The target is a bacterial hemoglobin-like protein.

Target sequence: MQTLYDQLGGEQKVRELADAFYDVMDTNERAKTIRALHPKNLDASREKFFMFLSGWLGGPPLYVNHFGHPRLRARHLPFPIGEKERDEWMLCMREAMNRVGLNDLVKAQLEGAFFRTADFMRNQG

Starting antibody Fv, with VH and VL each numbered sequentially: VH: DVQLQQSGAELVRPGASVKLSCKASGYTFTDYIMHWVKQTPVHGLEWIGAIYTLTDRTAYSQKFKGKATKTADKSSSTAYMELRSLTSEDSAVYYCTIEDPEYDSLAYWGQGTLVTVSS VL: DIVMTQSPKSMSMSVGERVTLSCKASENVFIFVSWYQQKPEQSPKLLIYGAYFRATGVPDRFTGSGSATDFTLTLSSVQAEDLADYYCGQGIYAPRTFGAGTKLELK

A model of the two together, with the target as the first chain:
Amino acid sequence: MQTLYDQLGGEQKVRELADAFYDVMDTNERAKTIRALHPKNLDASREKFFMFLSGWLGGPPLYVNHFGHPRLRARHLPFPIGEKERDEWMLCMREAMNRVGLNDLVKAQLEGAFFRTADFMRNQG
Amino acid sequence: DVQLQQSGAELVRPGASVKLSCKASGYTFTDYIMHWVKQTPVHGLEWIGAIYTLTDRTAYSQKFKGKATKTADKSSSTAYMELRSLTSEDSAVYYCTIEDPEYDSLAYWGQGTLVTVSS
Amino acid sequence: DIVMTQSPKSMSMSVGERVTLSCKASENVFIFVSWYQQKPEQSPKLLIYGAYFRATGVPDRFTGSGSATDFTLTLSSVQAEDLADYYCGQGIYAPRTFGAGTKLELK
């Protein structure tokens, strides 16, 4: 039985996905709102997101081992996260999945999970 | 010492409304998210919704939209929940509880308010 | 909505026994599961957050474990004061949802 981590292609693919996600966020005008919520330099964001995705997809729990509890609410509570920010987040993720070349079955599974996670972080109506 | 002191038991008639209060102390009221949870023997613990006390933004379980309205008063560090159009199905213990953002969990709970709806 | 399924519904035990409670999520909730203790006539009390981190003041005999969909709470040596209902809950997706609970009783 394979995890989503294994089906996606393991560490290399998860890292490619995290990098592509932030590449899209950094360059796409339609993600300008959520880009503004991030530091000028995205290197730390890329690495932390990769580490989080690894464990979340069933691979090595890199984020938890290095940083402990993810504290998702605490990390997002100071920022205005509404439907626009959720949708921009999903725009970046959909484009990243396309750039990495995930097969359609994996894309469909991840898209549903990513949407619910992004929507959970909303603190605006 | 974090404390959540809830208002006293309510005995109310069907069709009426009730407004429950939850006074917080021992922490900065706007640093935490206030949640409300219903408990009955039949359905167990059910999440009603949350209010982000810094911004007054609210979230509701779909089941409780239209039934419950949550507000907060920063000056008194008090959260409120109004339940409207009461029926016997609304008889329950209602808890206020705060989510500690560092834990992503409901860390502190009030003592609960018993609401009894009867003719 | 994510369904949290607890087993067993109830359990009788003697002081000093090791007890393991099960909680299964209908979907992947990663580690965002909490365990709550509720004694008769009391409100719930947080024991475990993030699947395996102990809340402040919780004795070492309480241990949480699990990830994704399968979670356990283990009491290494049950004490009389541990008689209670135990609930798991997930906190990553709205609506937050709870299991139906496991009741611990003395033999």
């Amino acid at each position: 039985m394979q995890t989503l981590y294994d089906q996606l292609g393991g560490e290399q693919k998860v890292r490619e996905l995290a990098d592509a996600f932030y590449d899209v966020m950094d360059t796409n005008e339609r993600a300008k709102t959520i880009r503004a919520l991030h530091p000028k330099n995205l290197d730390a964001s890329r690495e932390k997101f990769f580490m989080f995705l690894s464990g979340w997809l069933g691979g090595p729990p890199l984020y938890v081992n290095h940083f402990g509890h993810p504290r998702l609410r605490a990390r997002h509570l100071p920022f205005p996260i509404g439907e626009k920010e959720r949708d921009e987040w999903m725009l970046c993720m959909r484009e990243a999945m396309n750039r990495v070349g995930l097969n359609d079955l994996v894309k469909a599974q991840l898209e549903g999970a990513f949407f619910r996670t992004a929507d959970f972080m909303r603190n605006q109506g | 010492d974090v404390q959540l002191q809830q208002s006293g038991a309510e005995l109310v008639r069907p069709g009426a409304s009730v407004k429950l209060s939850c006074k917080a102390s021992g922490y900065t009221f706007t640093d935490y998210i206030m949640h409300w949870v219903k408990q009955t023997p039949v359905h167990g613990l059910e999440w009603i919704g949350a209010i982000y006390t810094l911004t007054d933004r609210t979230a509701y379980s779909q089941k409780f939209k239209g039934k419950a309205t949550k507000t907060a008063d920063k000056s008194s560090s008090t959260a409120y929940m109004e339940l409207r159009s009461l029926t016997s199905e609304d008889s329950a213990v209602y808890y206020c509880t705060i989510e500690d953002p560092e834990y992503d969990s409901l860390a502190y709970w009030g003592q609960g308010t018993l609401v009894t709806v009867s003719s | 909505d994510i369904v949290m399924t607890q087993s067993p519904k109830s359990m009788s035990m003697s002081v000093g026994e090791r007890v393991t409670l099960s909680c299964k999520a209908s979907e992947n909730v990663f580690i965002f599961v909490s365990w709550y203790q509720q004694k008769p006539e009391q409100s719930p009390k947080l024991l475990i957050y993030g699947a395996y981190f102990r809340a402040t003041g919780v004795p070492d005999r309480f241990t949480g474990s699990g990830s994704a969909t399968d979670f356990t709470l283990t009491l290494s040596s049950v004490q009389a004061e541990d008689l209670a209902d135990y609930y798991c809950g997930q906190g990553i997706y709205a609506p937050r949802t709870f299991g139906a609970g496991t009741k611990l009783e003395l033999k």

Nothing here has been measured: every structure and every effect on binding is a model's prediction.

## VH 33

Is a mutant with leucine in place of VH Ile33 expected to retain less affinity than the parent sequence?

Prediction: Yes, far less. Ile33, in CDR-H1, rests against the target's Arg73, and the mutant has no reliable modelled pose. Leucine is equally large and hydrophobic, so the position of the branch may matter.

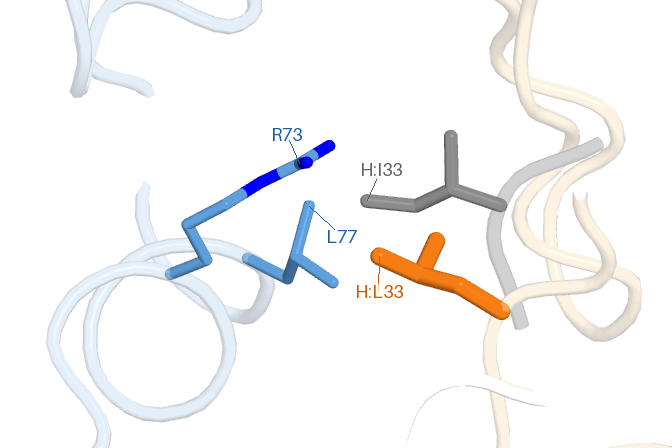
Leucine (orange) in place of VH Ile33 (gray), with target Arg73 and Leu77 (blue). The close-ups each come from a single predicted structure, whose polar contacts are dashed; the discussion ignores those that don't recur across predictions.

## VH 55

Would asparagine in place of VH Thr55 help or hurt the modelled interaction?

Prediction: Hurt, badly. Thr55, in CDR-H2, only grazes the target's Asn123. The mutant cannot be placed with confidence, and so faint a contact does not explain why.

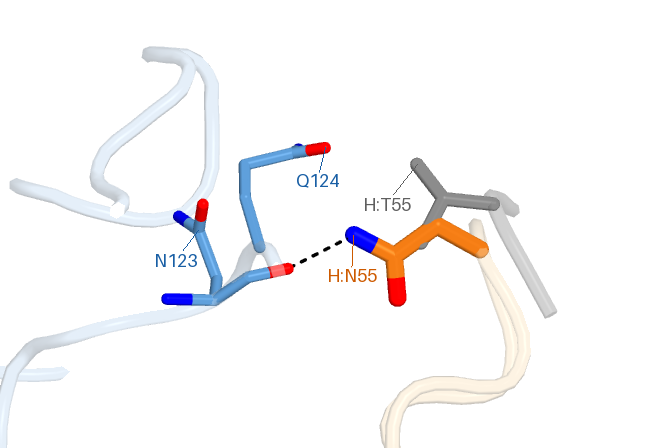
Asparagine in place of VH Thr55, with target Asn123 and Gln124.

## VH 52

Is predicted binding preserved with phenylalanine in place of VH Tyr52?

Prediction: No, it is reduced. This CDR-H2 tyrosine lies against the target's Leu77 and Asn123 and hydrogen-bonds to Arg73 and the Arg122 backbone. The mutant's pose is uncertain, but the missing hydroxyl is the likely cause.

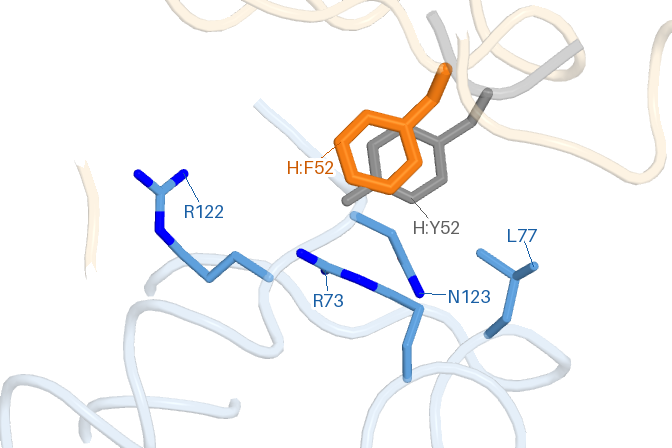
Phenylalanine in place of VH Tyr52, with target Arg73, Leu77, Arg122 and Asn123.

## VH 55, VL 30 and VL 93

Take arginine in place of VH Thr55, tryptophan in place of VL Phe30 and isoleucine in place of VL Tyr93. Is this mutant expected to retain less affinity?

Prediction: No, it holds far more, and becomes the parent sequence. VH Arg55 reaches further than threonine, hydrogen-bonding to the target's Pro78 backbone and meeting Pro80, Asn123 and Gln124. VL Trp30, in CDR-L1, keeps the contacts with target Phe52, Gly55, Trp56 and Val64, adding Pro70 and a hydrogen bond to the Gly55 backbone. VL Ile93, in CDR-L3, still touches target Arg116 but loses tyrosine's packing and hydrogen bond with Thr117. This mutant alone cannot apportion the credit.

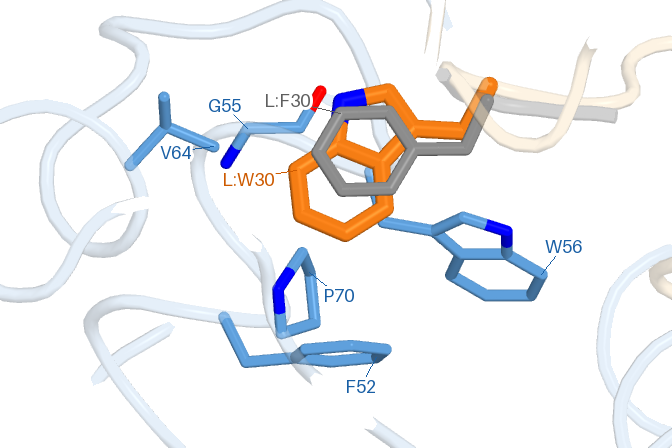
Tryptophan in place of VL Phe30, with target Phe52, Gly55, Trp56, Val64 and Pro70.

## VH 57, VH 104 and VL 92

Would serine in place of VH Arg57, histidine in place of VH Asp104 and phenylalanine in place of VL Ile92 together help or hurt the modelled interaction?

Prediction: Hurt, severely. In the parent, VH Arg57 lies along target residues 122–124, VH Asp104 hydrogen-bonds to the backbone of target Leu72 and Arg73, and VL Ile92 touches target Thr117. No dependable pose emerges, and any of the replacements could be responsible.

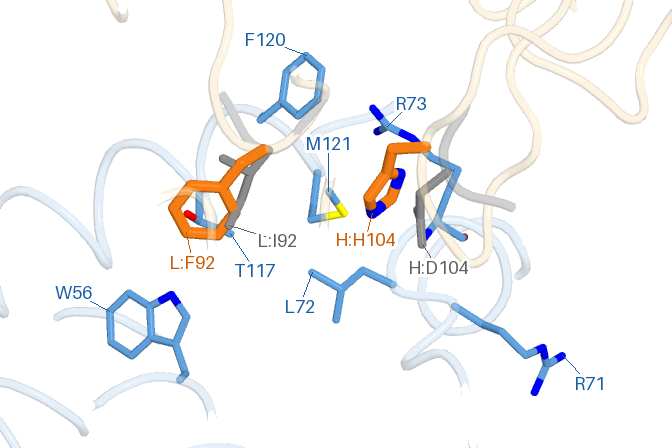
Histidine in place of VH Asp104 and phenylalanine in place of VL Ile92, laid onto the parent's pose near target Arg71, Leu72, Arg73 and Thr117.

## VH 102

Is predicted binding preserved with aspartate in place of VH Glu102?

Prediction: Yes, essentially preserved, and the parent stays. Either acid at this CDR-H3 position forms a salt bridge with the target's Arg71, while its backbone hydrogen-bonds to His69. The shorter side chain apparently reaches well enough.

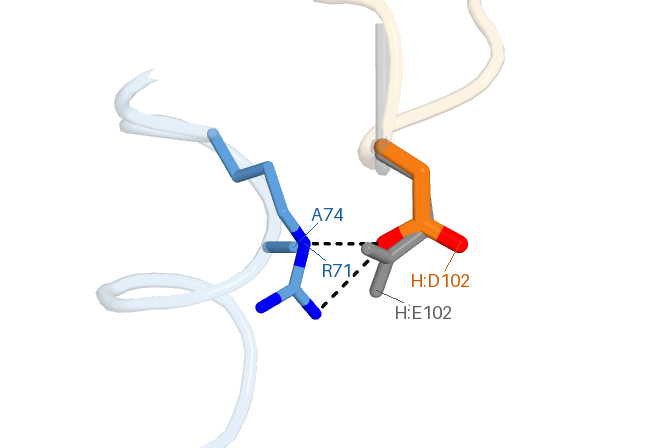
Aspartate in place of VH Glu102, with target Arg71 and Ala74.

## VH 55, VL 50 and VL 92

Take glycine in place of VH Arg55, isoleucine in place of VL Gly50 and leucine in place of VL Ile92. Is this mutant expected to retain less affinity?

Prediction: Yes, much less, and its pose is unreliable. Glycine removes the side chain that reaches the target's Pro78. Isoleucine adds bulk where CDR-L2 brushes target His69, and leucine reshapes a residue touching target Thr117. Their effects cannot be separated.

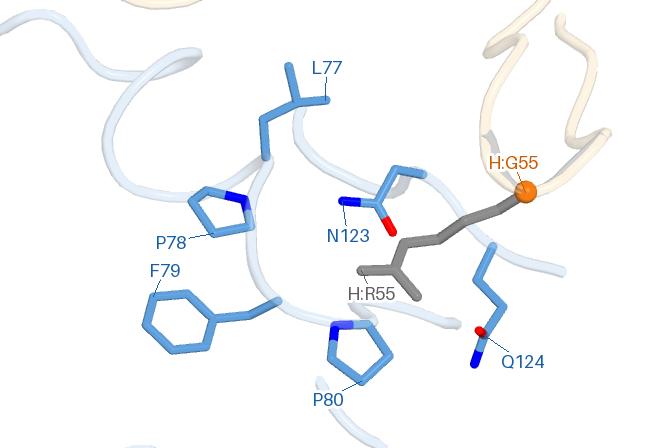
Glycine in place of VH Arg55, laid onto the parent's pose near target Pro78, Pro80, Asn123 and Gln124.

## VL 27

Would asparagine in place of VL Glu27 help or hurt the modelled interaction?

Prediction: Hurt, considerably. Glu27, in CDR-L1, forms a salt bridge with the target's Arg116. Asparagine, shorter and neutral, makes no lasting contact, which suggests that the charge pair matters.

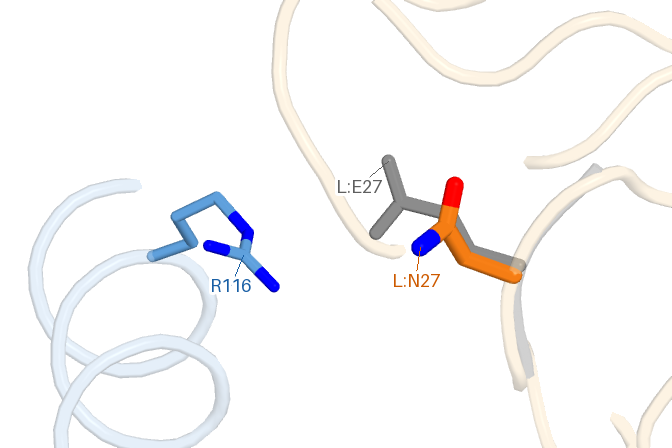
Asparagine in place of VL Glu27, with target Arg116.

## VH 102

Is predicted binding preserved with methionine in place of VH Glu102?

Prediction: No, it is greatly reduced. Methionine still lies against the target's Arg71, but the salt bridge and the hydrogen bond to His69 disappear. Since aspartate is tolerated, charge seems more important here than length.

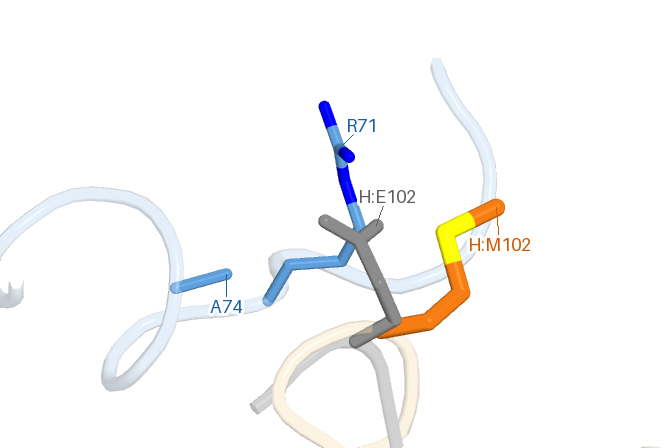
Methionine in place of VH Glu102, with target Arg71 and Ala74.

## VL 96

Is a mutant with histidine in place of VL Arg96 expected to retain less affinity?

Prediction: Yes, far less. Arg96, in CDR-L3, touches the target's Phe120 and sits near the like-charged Arg73. Histidine keeps the contact and removes the apparent repulsion, while VL Ile92 gains target Leu72 and Met121. These contacts leave the loss unexplained.

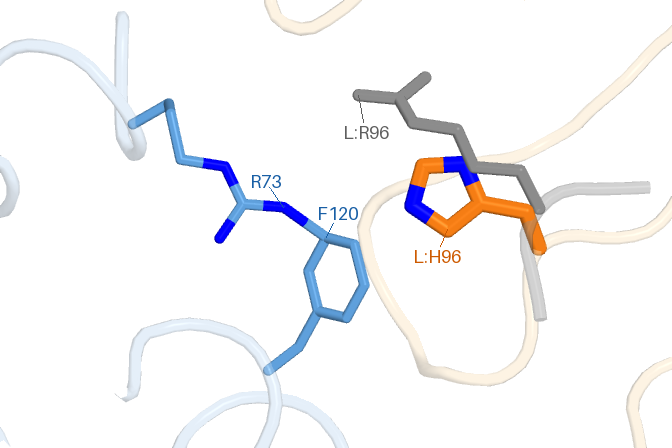
Histidine in place of VL Arg96, with target Arg73 and Phe120.

## VH 104

Would tyrosine in place of VH Asp104 help or hurt the modelled interaction?

Prediction: Hurt, heavily, leaving no trustworthy pose. This CDR-H3 aspartate nestles against the target's His69, Arg71 and Leu72. A bulky ring probably cannot fit there and reproduce the carboxylate's hydrogen bonds to the Leu72 and Arg73 backbone.

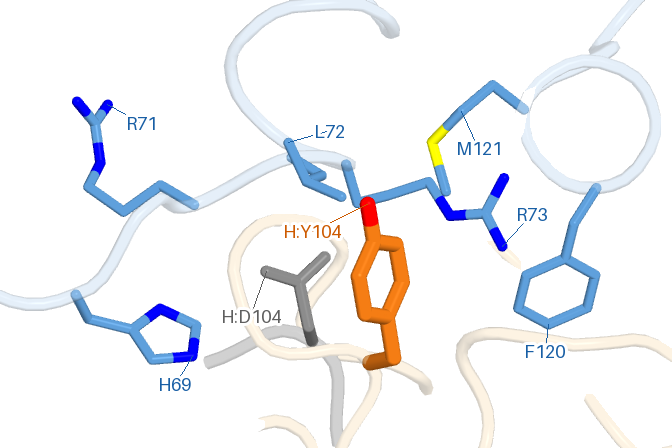
Tyrosine in place of VH Asp104, laid onto the parent's pose near target His69, Arg71, Leu72 and Arg73.

## VH 31

Is predicted binding preserved with serine in place of VH Asp31?

Prediction: Yes, it is about the same, and the parent is kept. Both residues at this CDR-H1 position only skim the target's Leu77, so the charge seems to contribute little.

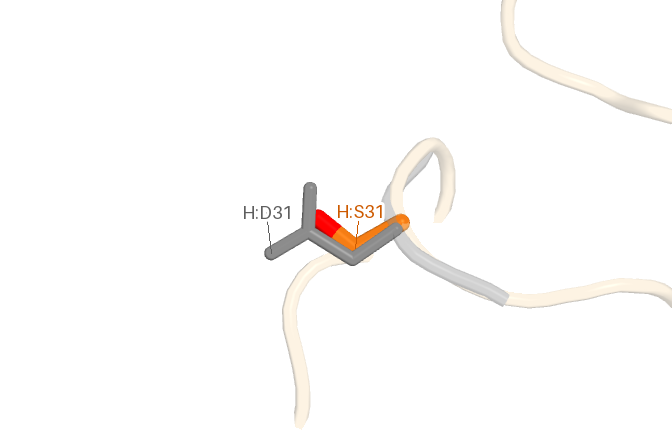
Serine in place of VH Asp31, with no target residue close enough to be drawn.

## VH 55

Is a mutant with isoleucine in place of VH Arg55 expected to retain less affinity?

Prediction: Yes, much less, with no convincing pose. Isoleucine is shorter and cannot donate a side-chain hydrogen bond to the target's Pro78 backbone. Asparagine also fares poorly here, so arginine's advantage may lie in combining reach with hydrogen bonding.

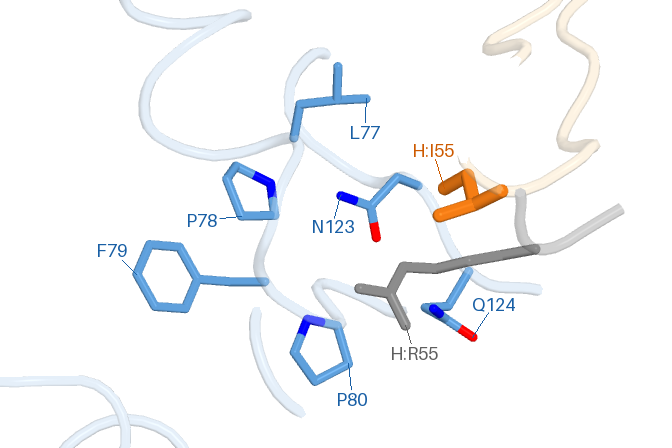
Isoleucine in place of VH Arg55, with target Pro78, Pro80, Asn123 and Gln124.

## VL 27

Would tryptophan in place of VL Glu27 help or hurt the modelled interaction?

Prediction: Hurt, sharply, and the pose is in doubt. Like asparagine, tryptophan cannot form the salt bridge with the target's Arg116. Losses with both a small and a large neutral residue point to the missing charge.

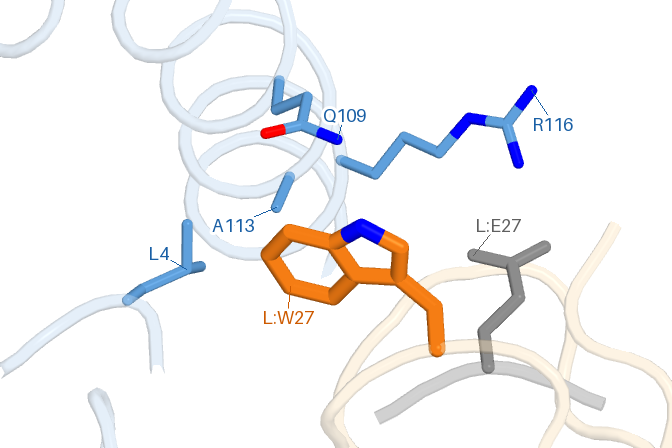
Tryptophan in place of VL Glu27, with target Gln109, Ala113 and Arg116.

## VL 30

Is predicted binding preserved with phenylalanine in place of VL Trp30?

Prediction: Preserved and improved, making this the parent sequence. The restored phenylalanine gives up target Pro70 and the hydrogen bond but still meets Phe52, Gly55, Trp56 and Val64. Nearby, VL Phe32 now reaches target Phe52, so the smaller ring may let the loop settle better. The earlier gain therefore seems to come from VH Arg55, VL Ile93 or both.

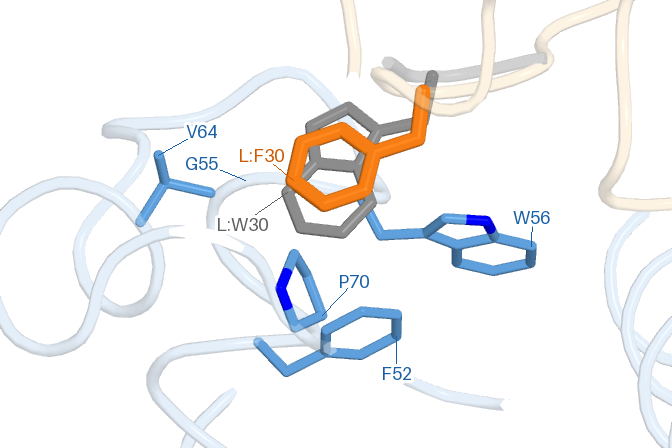
Phenylalanine in place of VL Trp30, with target Phe52, Gly55, Trp56, Val64 and Pro70.

## VH 104

Is a mutant with glutamate in place of VH Asp104 expected to retain less affinity?

Prediction: Yes, it retains less. Glutamate keeps both hydrogen bonds to the target backbone and now presses against Arg73, while VH Glu99 loses its packing against that arginine. The extra methylene may crowd the site, consistent with the greater loss for tyrosine.

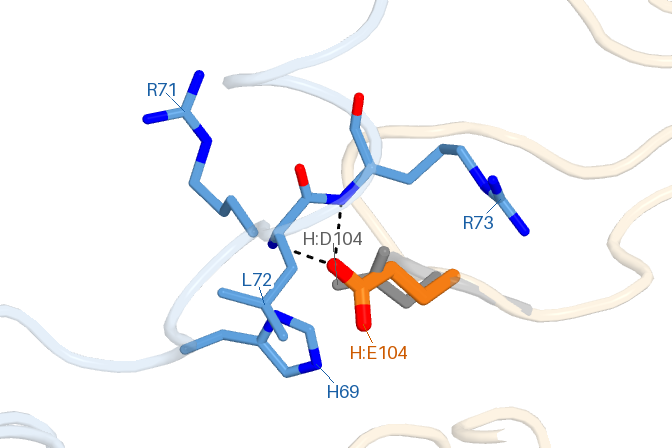
Glutamate in place of VH Asp104, with target His69, Arg71, Leu72 and Arg73.

## VH 57

Would tyrosine in place of VH Arg57 help or hurt the modelled interaction?

Prediction: Help, greatly, and the replacement is kept. This CDR-H2 arginine hydrogen-bonds to the backbone of the target's Arg122, but puts two positive charges close together. Tyrosine gives up that bond and still covers Arg122, Asn123 and Gln124, so relief from repulsion may explain the gain. Its neighbours adjust too: VH Arg55 adds a hydrogen bond to the target's Leu77 backbone, and VH Tyr52 trades its Arg73 contacts for packing against Leu77.

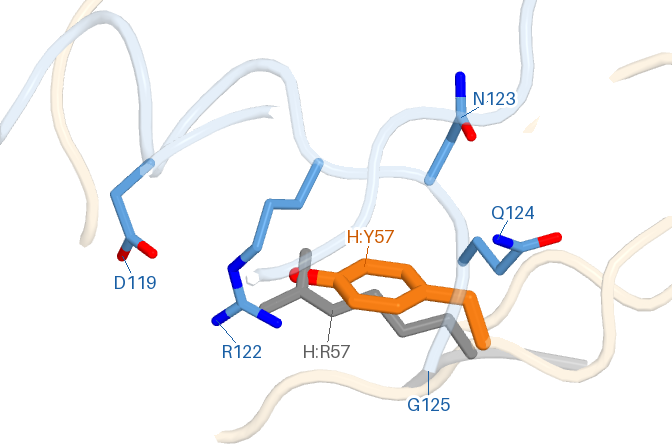
Tyrosine in place of VH Arg57, with target Arg122, Asn123 and Gln124.

## What does this target want?

The best design overall carries arginine in place of VH Thr55, tyrosine in place of VH Arg57 and isoleucine in place of VL Tyr93. Its interface is confidently modelled, and it is predicted to bind far better than the starting antibody.

Final sequence: VH: DVQLQQSGAELVRPGASVKLSCKASGYTFTDYIMHWVKQTPVHGLEWIGAIYTLRDYTAYSQKFKGKATKTADKSSSTAYMELRSLTSEDSAVYYCTIEDPEYDSLAYWGQGTLVTVSS VL: DIVMTQSPKSMSMSVGERVTLSCKASENVFIFVSWYQQKPEQSPKLLIYGAYFRATGVPDRFTGSGSATDFTLTLSSVQAEDLADYYCGQGIIAPRTFGAGTKLELK

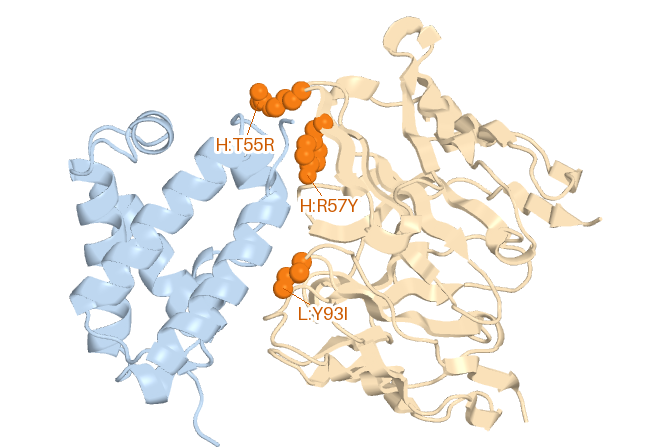
The final complex, with the target pale blue, the binder pale orange and side chains that differ from the start as orange spheres.

The predictions favor acids facing the target's arginines: VL Glu27 at Arg116, and glutamate or aspartate at VH 102 for Arg71. VH Glu99 likewise pairs with Arg73, though it is never varied. At VH 104, short aspartate best suits the backbone of target Leu72 and Arg73.

In CDR-H2, they favor a long hydrogen-bond donor, VH Arg55, toward the backbone of target Leu77 and Pro78, and a neutral aromatic, VH Tyr57, beside target Arg122. The target's hydrophobic patch of Phe52, Trp56 and Val64 prefers phenylalanine to tryptophan at VL 30.

The predictions discourage neutralizing VL 27 or VH 102, enlarging VH 104 and shortening VH 55. They also favor keeping VH Ile33, VH Tyr52 and VL Arg96, where even plausible replacements weaken modelled binding.